# Fitting a nanobody to a greasy, acidic patch

A surface that mixes exposed hydrocarbon with acidic side chains poses a chemical problem: a binder has to cover the greasy parts without stranding polar groups that lose their water. This site, on a putative pterin-4-alpha-carbinolamine dehydratase from Halobacteria, is such a surface, with leucines, phenylalanines and alanines lying among glutamates.

Target sequence: MSDRLTDDEIQAQLPAAWDRDGDEIVRTFEFESYLEGVGFASAAGGLAEEAFHHPEMTIGWREVEVRLTTHDAGGITQKDIDLAERFDELAE

Starting nanobody: QVQLQESGGGLVQAGGSLRLSCAASGSDVSNKLMGWYRQAPGKQREFVAISILGVTLYAGSVKGRFTISRDNAKNTVYLQMNSLEPEDTAVYYCNVFRRDRYYWGQGTQVTVSA

Predicted starting complex, target first:
Amino acid sequence: MSDRLTDDEIQAQLPAAWDRDGDEIVRTFEFESYLEGVGFASAAGGLAEEAFHHPEMTIGWREVEVRLTTHDAGGITQKDIDLAERFDELAE
Amino acid sequence: QVQLQESGGGLVQAGGSLRLSCAASGSDVSNKLMGWYRQAPGKQREFVAISILGVTLYAGSVKGRFTISRDNAKNTVYLQMNSLEPEDTAVYYCNVFRRDRYYWGQGTQVTVSA
């Protein structure tokens, strides 16, 4: 329930492991095996459903790329930042 | 630093059961990706099972026989191994993914005799 963040707000709040790509934020998580990536993506999906805010996830060889944006706002909102932080907690 | 200690290994006859434990100390691992791997003599270490936030996945060779579970109050992950076969003989290791890297236990020997 956030309005689109300004560029300055994004720069100030973007978690350290995440990059901005236009109207999305993105992080690639790396794992020891392919199935760990699948497991991580499944768990992240559960967190996303809990928040009712959903990323795009790409499961590759021993990595999962996670992209977040808020389609209704046409850009990045606080929901994206908050969920990114929750995903980061799984790897902290 | 998180430290992991496996236990519960031993000698068992084919068809038997064992339960392995992996106790974590130094950090709470309740929301972390944890897994079991095994290494048989002369082979590469292989994936067995993982658990993260209620999601579990298994290697095809152990699915239906092995169950990974957790007791978060004890900061411990388990591997229940049923219907053991001689091919399950290996050193079993647990790990945890934390701080963008893996931490491993020292392993526990499981030997399944015919």
């Amino acid at each position: 329930m956030s309005d689109r963040l300004t560029d300055d707000e994004i720069q100030a709040q973007l978690p350290a492991a995440w990059d901005r790509d236009g109207d999305e934020i993105v992080r690639t998580f790396e794992f020891e095996s392919y199935l760990e990536g699948v497991g991580f993506a499944s768990a992240a999906g559960g967190l996303a459903e809990e928040a009712f805010h959903h990323p795009e996830m790409t499961i590759g060889w021993r990595e999962v790329e996670v992209r977040l944006t808020t389609h209704d706002a046409g850009g990045i909102t606080q929901k994206d930042i908050d969920l990114a932080e929750r995903f980061d907690e799984l790897a902290e | 630093q998180v430290q992991l200690q496996e236990s519960g290994g031993g000698l068992v006859q084919a068809g038997g059961s064992l339960r392995l434990s992996c106790a974590a100390s130094g950090s709470d691992v309740s929301n972390k990706l944890m897994g079991w791997y095994r290494q048989a003599p002369g082979k590469q270490r292989e994936f067995v099972a993982i658990s993260i936030l209620g999601v579990t996945l298994y290697a095809g060779s152990v699915k239906g026989r092995f169950t990974i579970s957790r007791d978060n109050a004890k900061n411990t992950v388990y591997l229940q191994m049923n219907s053991l076969e001689p091919e399950d003989t290996a050193v079993y290791y647990c790990n945890v993914f934390r701080r963008d890297r893996y931490y491993w236990g020292q392993g526990t020997q499981v030997t399944v005799s015919a």

All structures and binding outcomes here are computed predictions, and none comes from an experiment. Residues are numbered sequentially along each chain, without an antibody numbering scheme. Each variant is built on and compared with the reference, the best design so far, and all mutations are in the nanobody.

## 1. What does Lys32Asn do in CDR1?

Lys32 hydrogen-bonds to the backbone of target Glu89. The variant is expected to be a much weaker binder, and it has no reliable docked position. Asparagine is probably too short to make that bond, and it lacks a charge to complement the acidic surroundings.

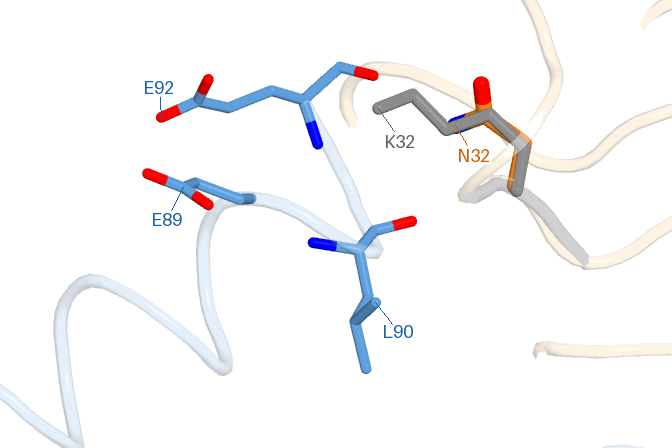
Lys32Asn overlaid on the earlier pose near target Glu89, Leu90 and Glu92, with the old side chain gray, the new one orange and the target blue. Each close-up shows one of several predicted models, with close polar atoms joined by dashes; the text follows the consensus of the predictions, so the two can differ.

## 2. How does Arg98Met fare in CDR3?

Arg98 only grazes target Ala91 and Glu92. With methionine, the nanobody is expected to bind more strongly, and this becomes the reference. The new side chain is just as peripheral, so the contacts do not explain the gain.

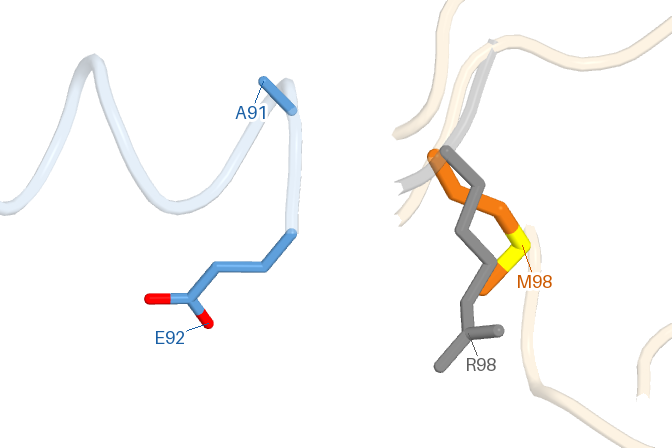
Arg98Met beside target Ala91 and Glu92.

## 3. What comes of Asn31Ser?

Asn31 in CDR1 brushes target Glu89 and Leu90. A weaker binder is expected. Serine makes the same faint contact, leaving the cause unclear.

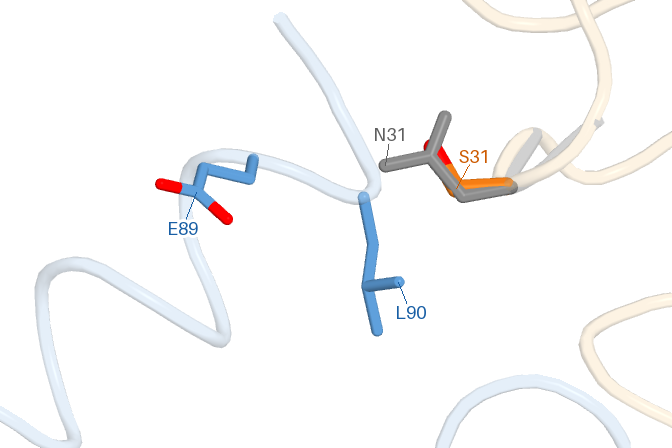
Asn31Ser near target Glu89 and Leu90.

## 4. What happens with Lys32His + Phe97Trp?

Lys32 bonds to the backbone of target Glu89 and Glu92, while Phe97 in CDR3 rests on target Ala91. The pair is expected to bind far more weakly, and its placement is uncertain. Histidine may lack the reach or tryptophan may be too bulky, but the effects cannot be separated.

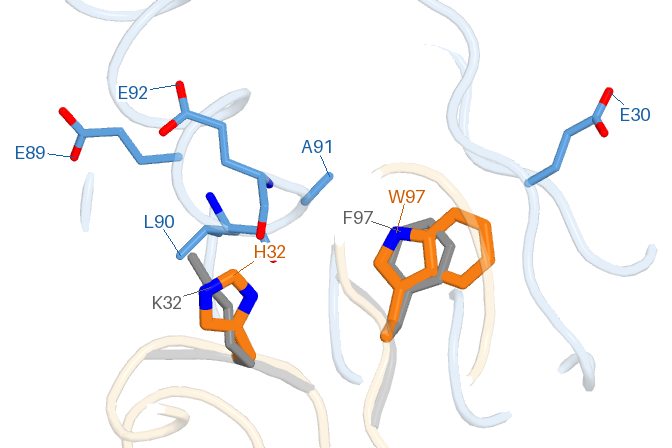
Lys32His + Phe97Trp overlaid on the earlier pose, with target Glu30 and Glu89 through Glu92.

## 5. What does Leu53Ser do in CDR2?

Leu53 nestles against target Ala43, Leu47 and Leu90. Serine is expected to make a much weaker binder, and no dependable complex emerges. A small polar side chain probably leaves this hydrophobic patch uncovered.

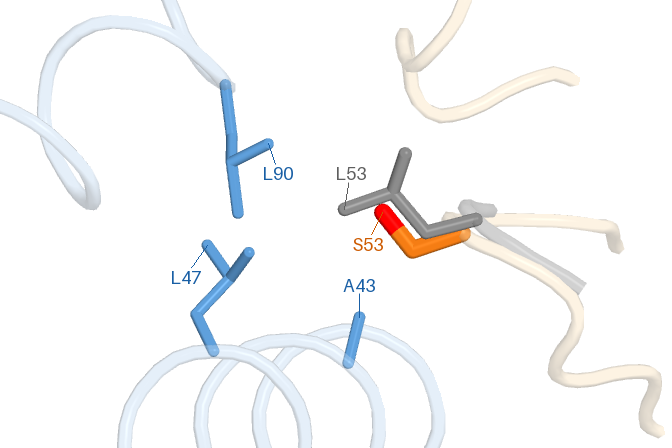
Leu53Ser overlaid on the earlier pose, facing target Ala43, Leu47 and Leu90.

## 6. How does CDR3 respond to Asp100Asn + Tyr102Lys?

Asp100 forms a salt bridge with target Arg27 and a backbone hydrogen bond with target Ala91. Tyr102 lies against target Phe31, Glu32 and Glu36, hydrogen-bonding to Glu36 and the Glu32 backbone. Predicted binding is far weaker, with no settled binding geometry. Losing either the negative charge or the aromatic side chain could be responsible.

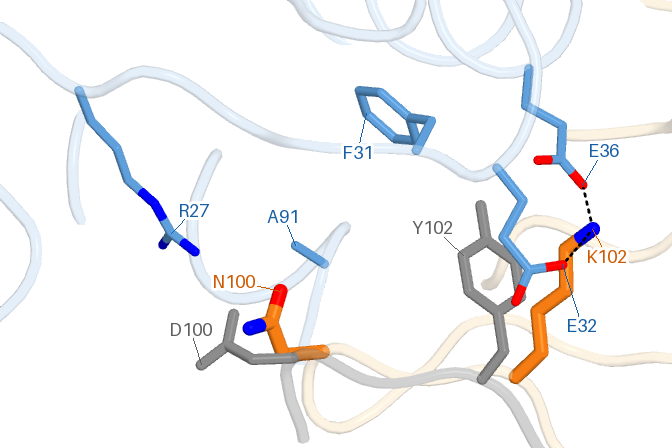
Asp100Asn + Tyr102Lys with target Arg27, Phe31, Glu32, Glu36 and Ala91.

## 7. What follows from Asn95Val?

Asn95, at the base of CDR3, makes only glancing contact with target Glu36. The variant is expected to be a much weaker binder and cannot be placed with confidence. So faint a contact hardly explains this, though asparagine may help shape the loop.

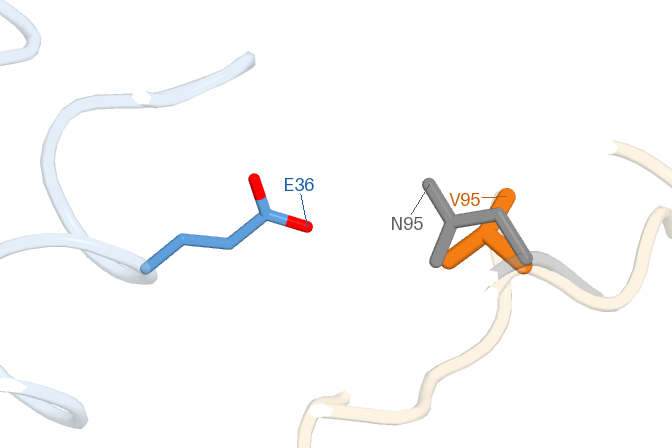
Asn95Val overlaid on the earlier pose near target Glu36.

## 8. How does Leu33Met sit in CDR1?

Leu33 presses against target Phe31 and Glu36. This time a stronger binder is expected, and the reference gains Met33. Methionine keeps the same partners, while the nanobody's Ile52 loses touch with target Leu90. The unbranched, flexible chain may fit more comfortably, although the contacts show no clear gain.

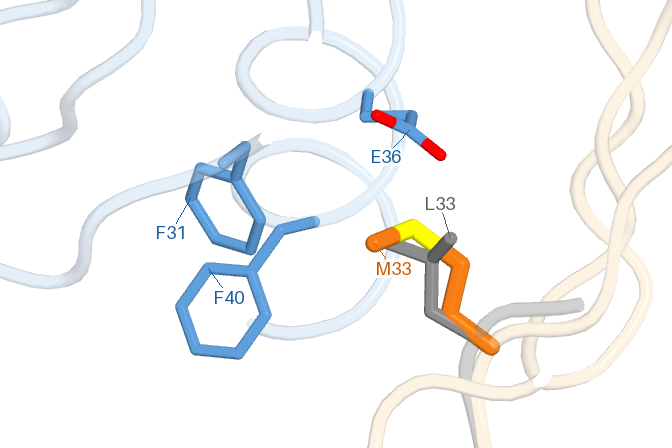
Leu33Met with target Phe31, Glu36 and Phe40.

## 9. What does Leu57Val + Ala59Asp do to CDR2?

Leu57 leans on target Leu35 and Val38, and Ala59 has no steady target contact. Together the mutations are expected to give a stronger binder, and both join the reference. Val57 retains only target Leu35, which Asp59 also skims. These contacts offer no clear explanation, and neither mutation can be credited alone.

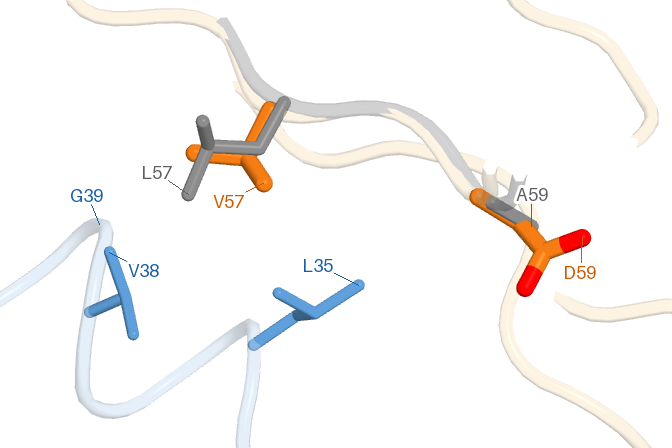
Leu57Val + Ala59Asp near target Leu35, Val38 and Gly39.

## 10. What is the effect of Tyr102Trp?

Tyr102 covers target Phe31, Glu32 and Glu36 and hydrogen-bonds to both glutamates. The tryptophan variant is expected to be a far weaker binder. Its ring touches the same residues but makes neither bond, and the nanobody's Phe97 slips off target Phe31. Added packing elsewhere apparently cannot replace those interactions.

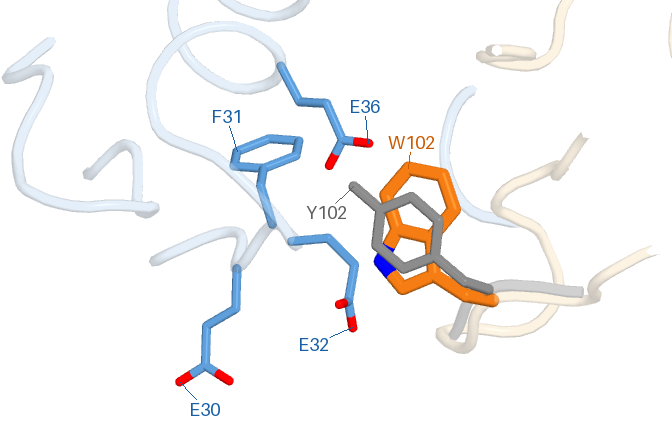
Tyr102Trp with target Glu30, Phe31, Glu32 and Glu36.

## 11. And what about Tyr102Phe?

This removes only the hydroxyl from the tyrosine that bonds to target Glu32 and Glu36. Much weaker binding is expected, and the docking is unreliable. Together with the tryptophan result, this suggests that the position depends on the hydroxyl's hydrogen bonding as well as on a ring.

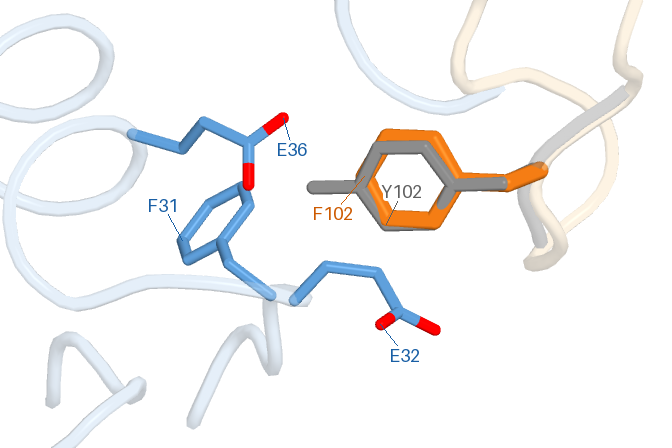
Tyr102Phe overlaid on the earlier pose, with target Phe31, Glu32 and Glu36.

## 12. What does Ile52Phe change?

Ile52 in CDR2 sits against target Ala43. Phenylalanine is expected to yield a much weaker binder. It additionally reaches target Phe40 and Leu90, while the nanobody's Phe97 loses target Phe31. The larger ring may push the rest of the interface out of register.

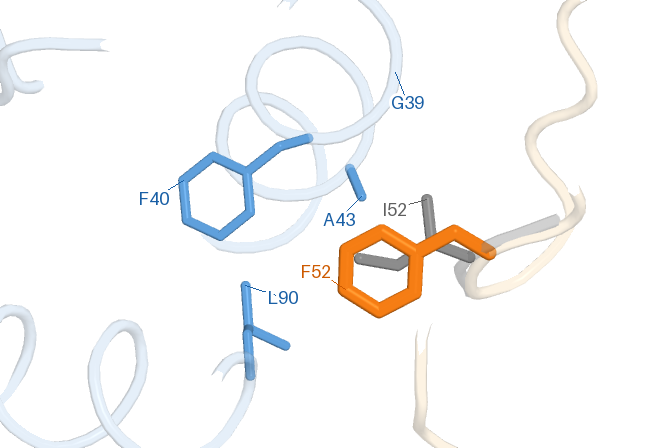
Ile52Phe among target Gly39, Phe40, Ala43 and Leu90.

## 13. How does Met33Leu + Asp100Gly turn out?

Met33 touches target Phe31 and Glu36, and Asp100 pairs with target Arg27. The combination is expected to bind far more weakly. Leu33 keeps the same neighbors, and Gly100 keeps the backbone bond to target Ala91, but the salt bridge is gone. That loss plausibly adds to the cost of undoing Leu33Met, though glycine is not tested alone.

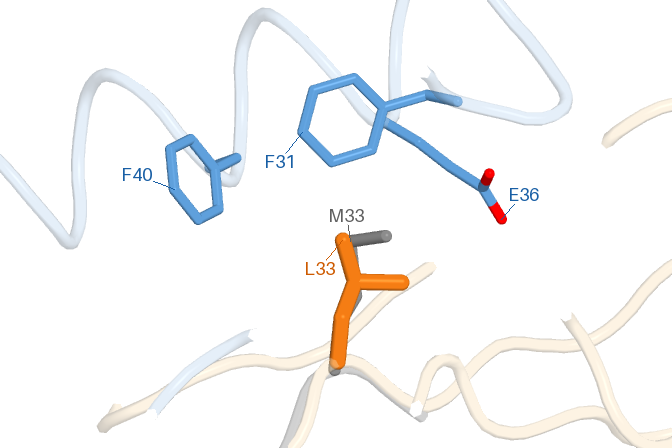
Met33Leu with target Phe31, Glu36 and Phe40.

## 14. What does Asn31Met + Lys32Arg bring to CDR1?

Asn31 skirts target Glu89 and Leu90, while Lys32 bonds to the backbone of target Glu89 and Glu92. A much weaker binder is expected. Met31 just reaches target Leu90, and Arg32 keeps lysine's bonds while leaning on target Glu92. The nanobody's Arg99 loses its backbone bond to that glutamate, perhaps through crowding, but either mutation could be at fault.

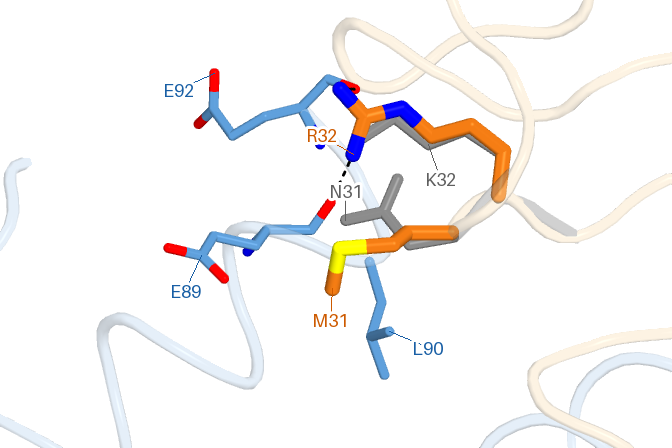
Asn31Met + Lys32Arg near target Glu89, Leu90 and Glu92.

## 15. How does Asn95Arg + Asp100Arg meet the target?

Asn95 lies at the fringe of target Glu36, and Asp100 bridges to target Arg27. The variant is expected to be a far weaker binder. Arg95 forms salt bridges with target Glu32 and Glu36, and Arg100 with target Glu92. However, Arg100 also sits close to the positive target Arg27, and the nanobody's Phe97 and Tyr102 both lose target Phe31. Repulsion and disturbed packing probably outweigh the new pairs.

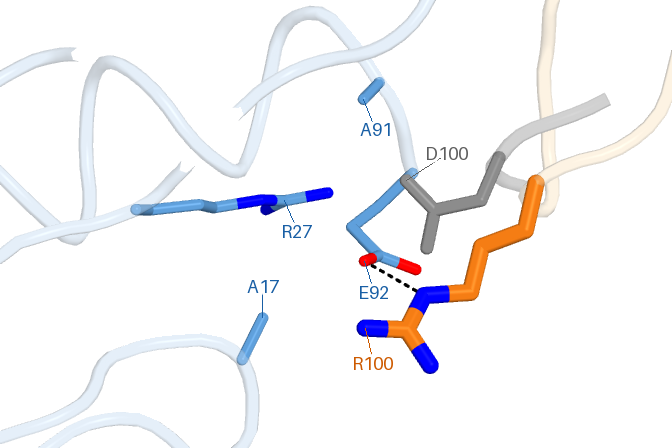
Asp100Arg with target Ala17, Arg27, Ala91 and Glu92.

## 16. What results from Phe97Leu?

Phe97 contacts target Phe31 and Ala91. With leucine, a weaker binder is expected. Both contacts survive and the surrounding packing shifts, with the nanobody's Leu53 leaving target Ala43. A flat aromatic ring may fill this space better.

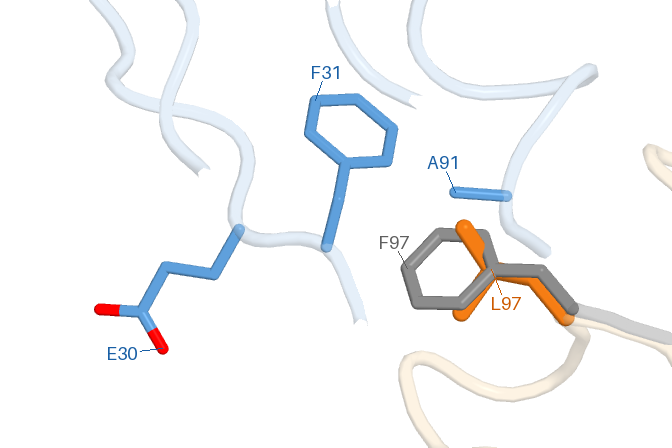
Phe97Leu with target Glu30, Phe31 and Ala91.

## 17. What does Leu53Glu do?

Leu53 covers target Ala43, Leu47 and Leu90. The glutamate variant is expected to be a weaker binder, though by less than serine was against its own reference. Glu53 holds on to target Ala43 and Leu90 but loses Leu47. Its methylene groups probably supply some packing, while its charge suits the patch poorly.

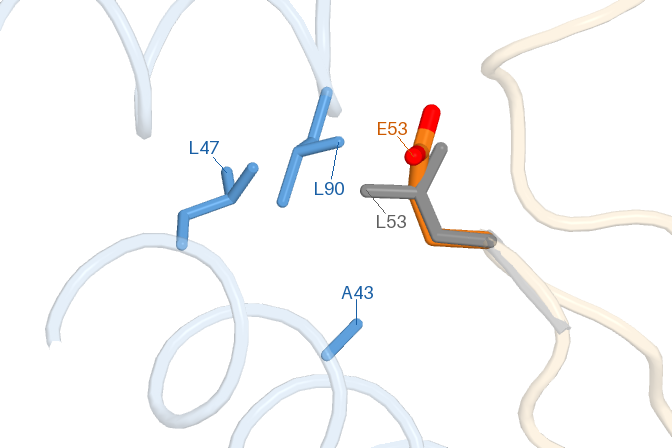
Leu53Glu facing target Ala43, Leu47 and Leu90.

## What this target wants from a binder

The best design is variant 9, carrying Leu33Met + Leu57Val + Ala59Asp + Arg98Met. It is expected to be a much stronger binder than the starting nanobody, and its interface is modelled with confidence.

Final nanobody: QVQLQESGGGLVQAGGSLRLSCAASGSDVSNKMMGWYRQAPGKQREFVAISILGVTVYDGSVKGRFTISRDNAKNTVYLQMNSLEPEDTAVYYCNVFMRDRYYWGQGTQVTVSA

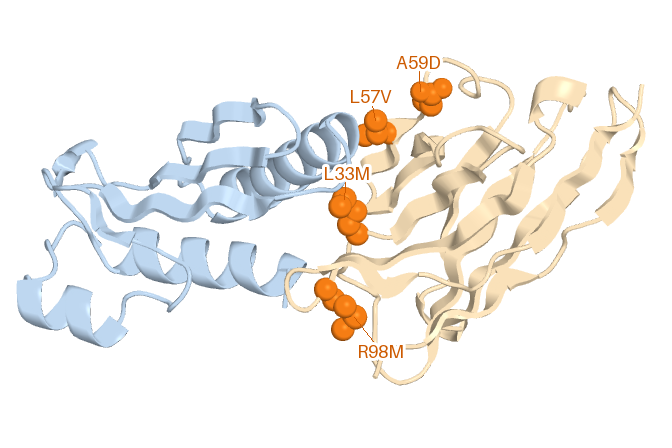
The final complex, with the target pale blue, the nanobody pale orange and the mutated side chains as orange spheres.

The predictions favor precisely placed polar groups on the nanobody: Tyr102 with its hydroxyl at target Glu32 and Glu36, and Lys32 reaching the backbone of target Glu89 and Glu92. Asp100 opposite target Arg27 also looks worth keeping, although it is only changed alongside other mutations. Framework Tyr37 bonds to target Ser33 and Glu36, and Arg99 to the backbone of target Ala91 and Glu92, but neither is varied.

For packing, they favor Met33 and an aromatic Phe97 against target Phe31, a modestly sized Ile52 on target Ala43, and a hydrophobic Leu53 over target Ala43, Leu47 and Leu90. At the margins they prefer Met98, the Val57 and Asp59 pair, and the original Asn31 and Asn95, for reasons the contacts leave open.

They argue against a larger ring at nanobody position 52, a polar residue at 53, losing the hydroxyl at 102, and adding arginines simply because the target is acidic. On this surface, extra contacts do not reliably mean stronger predicted binding.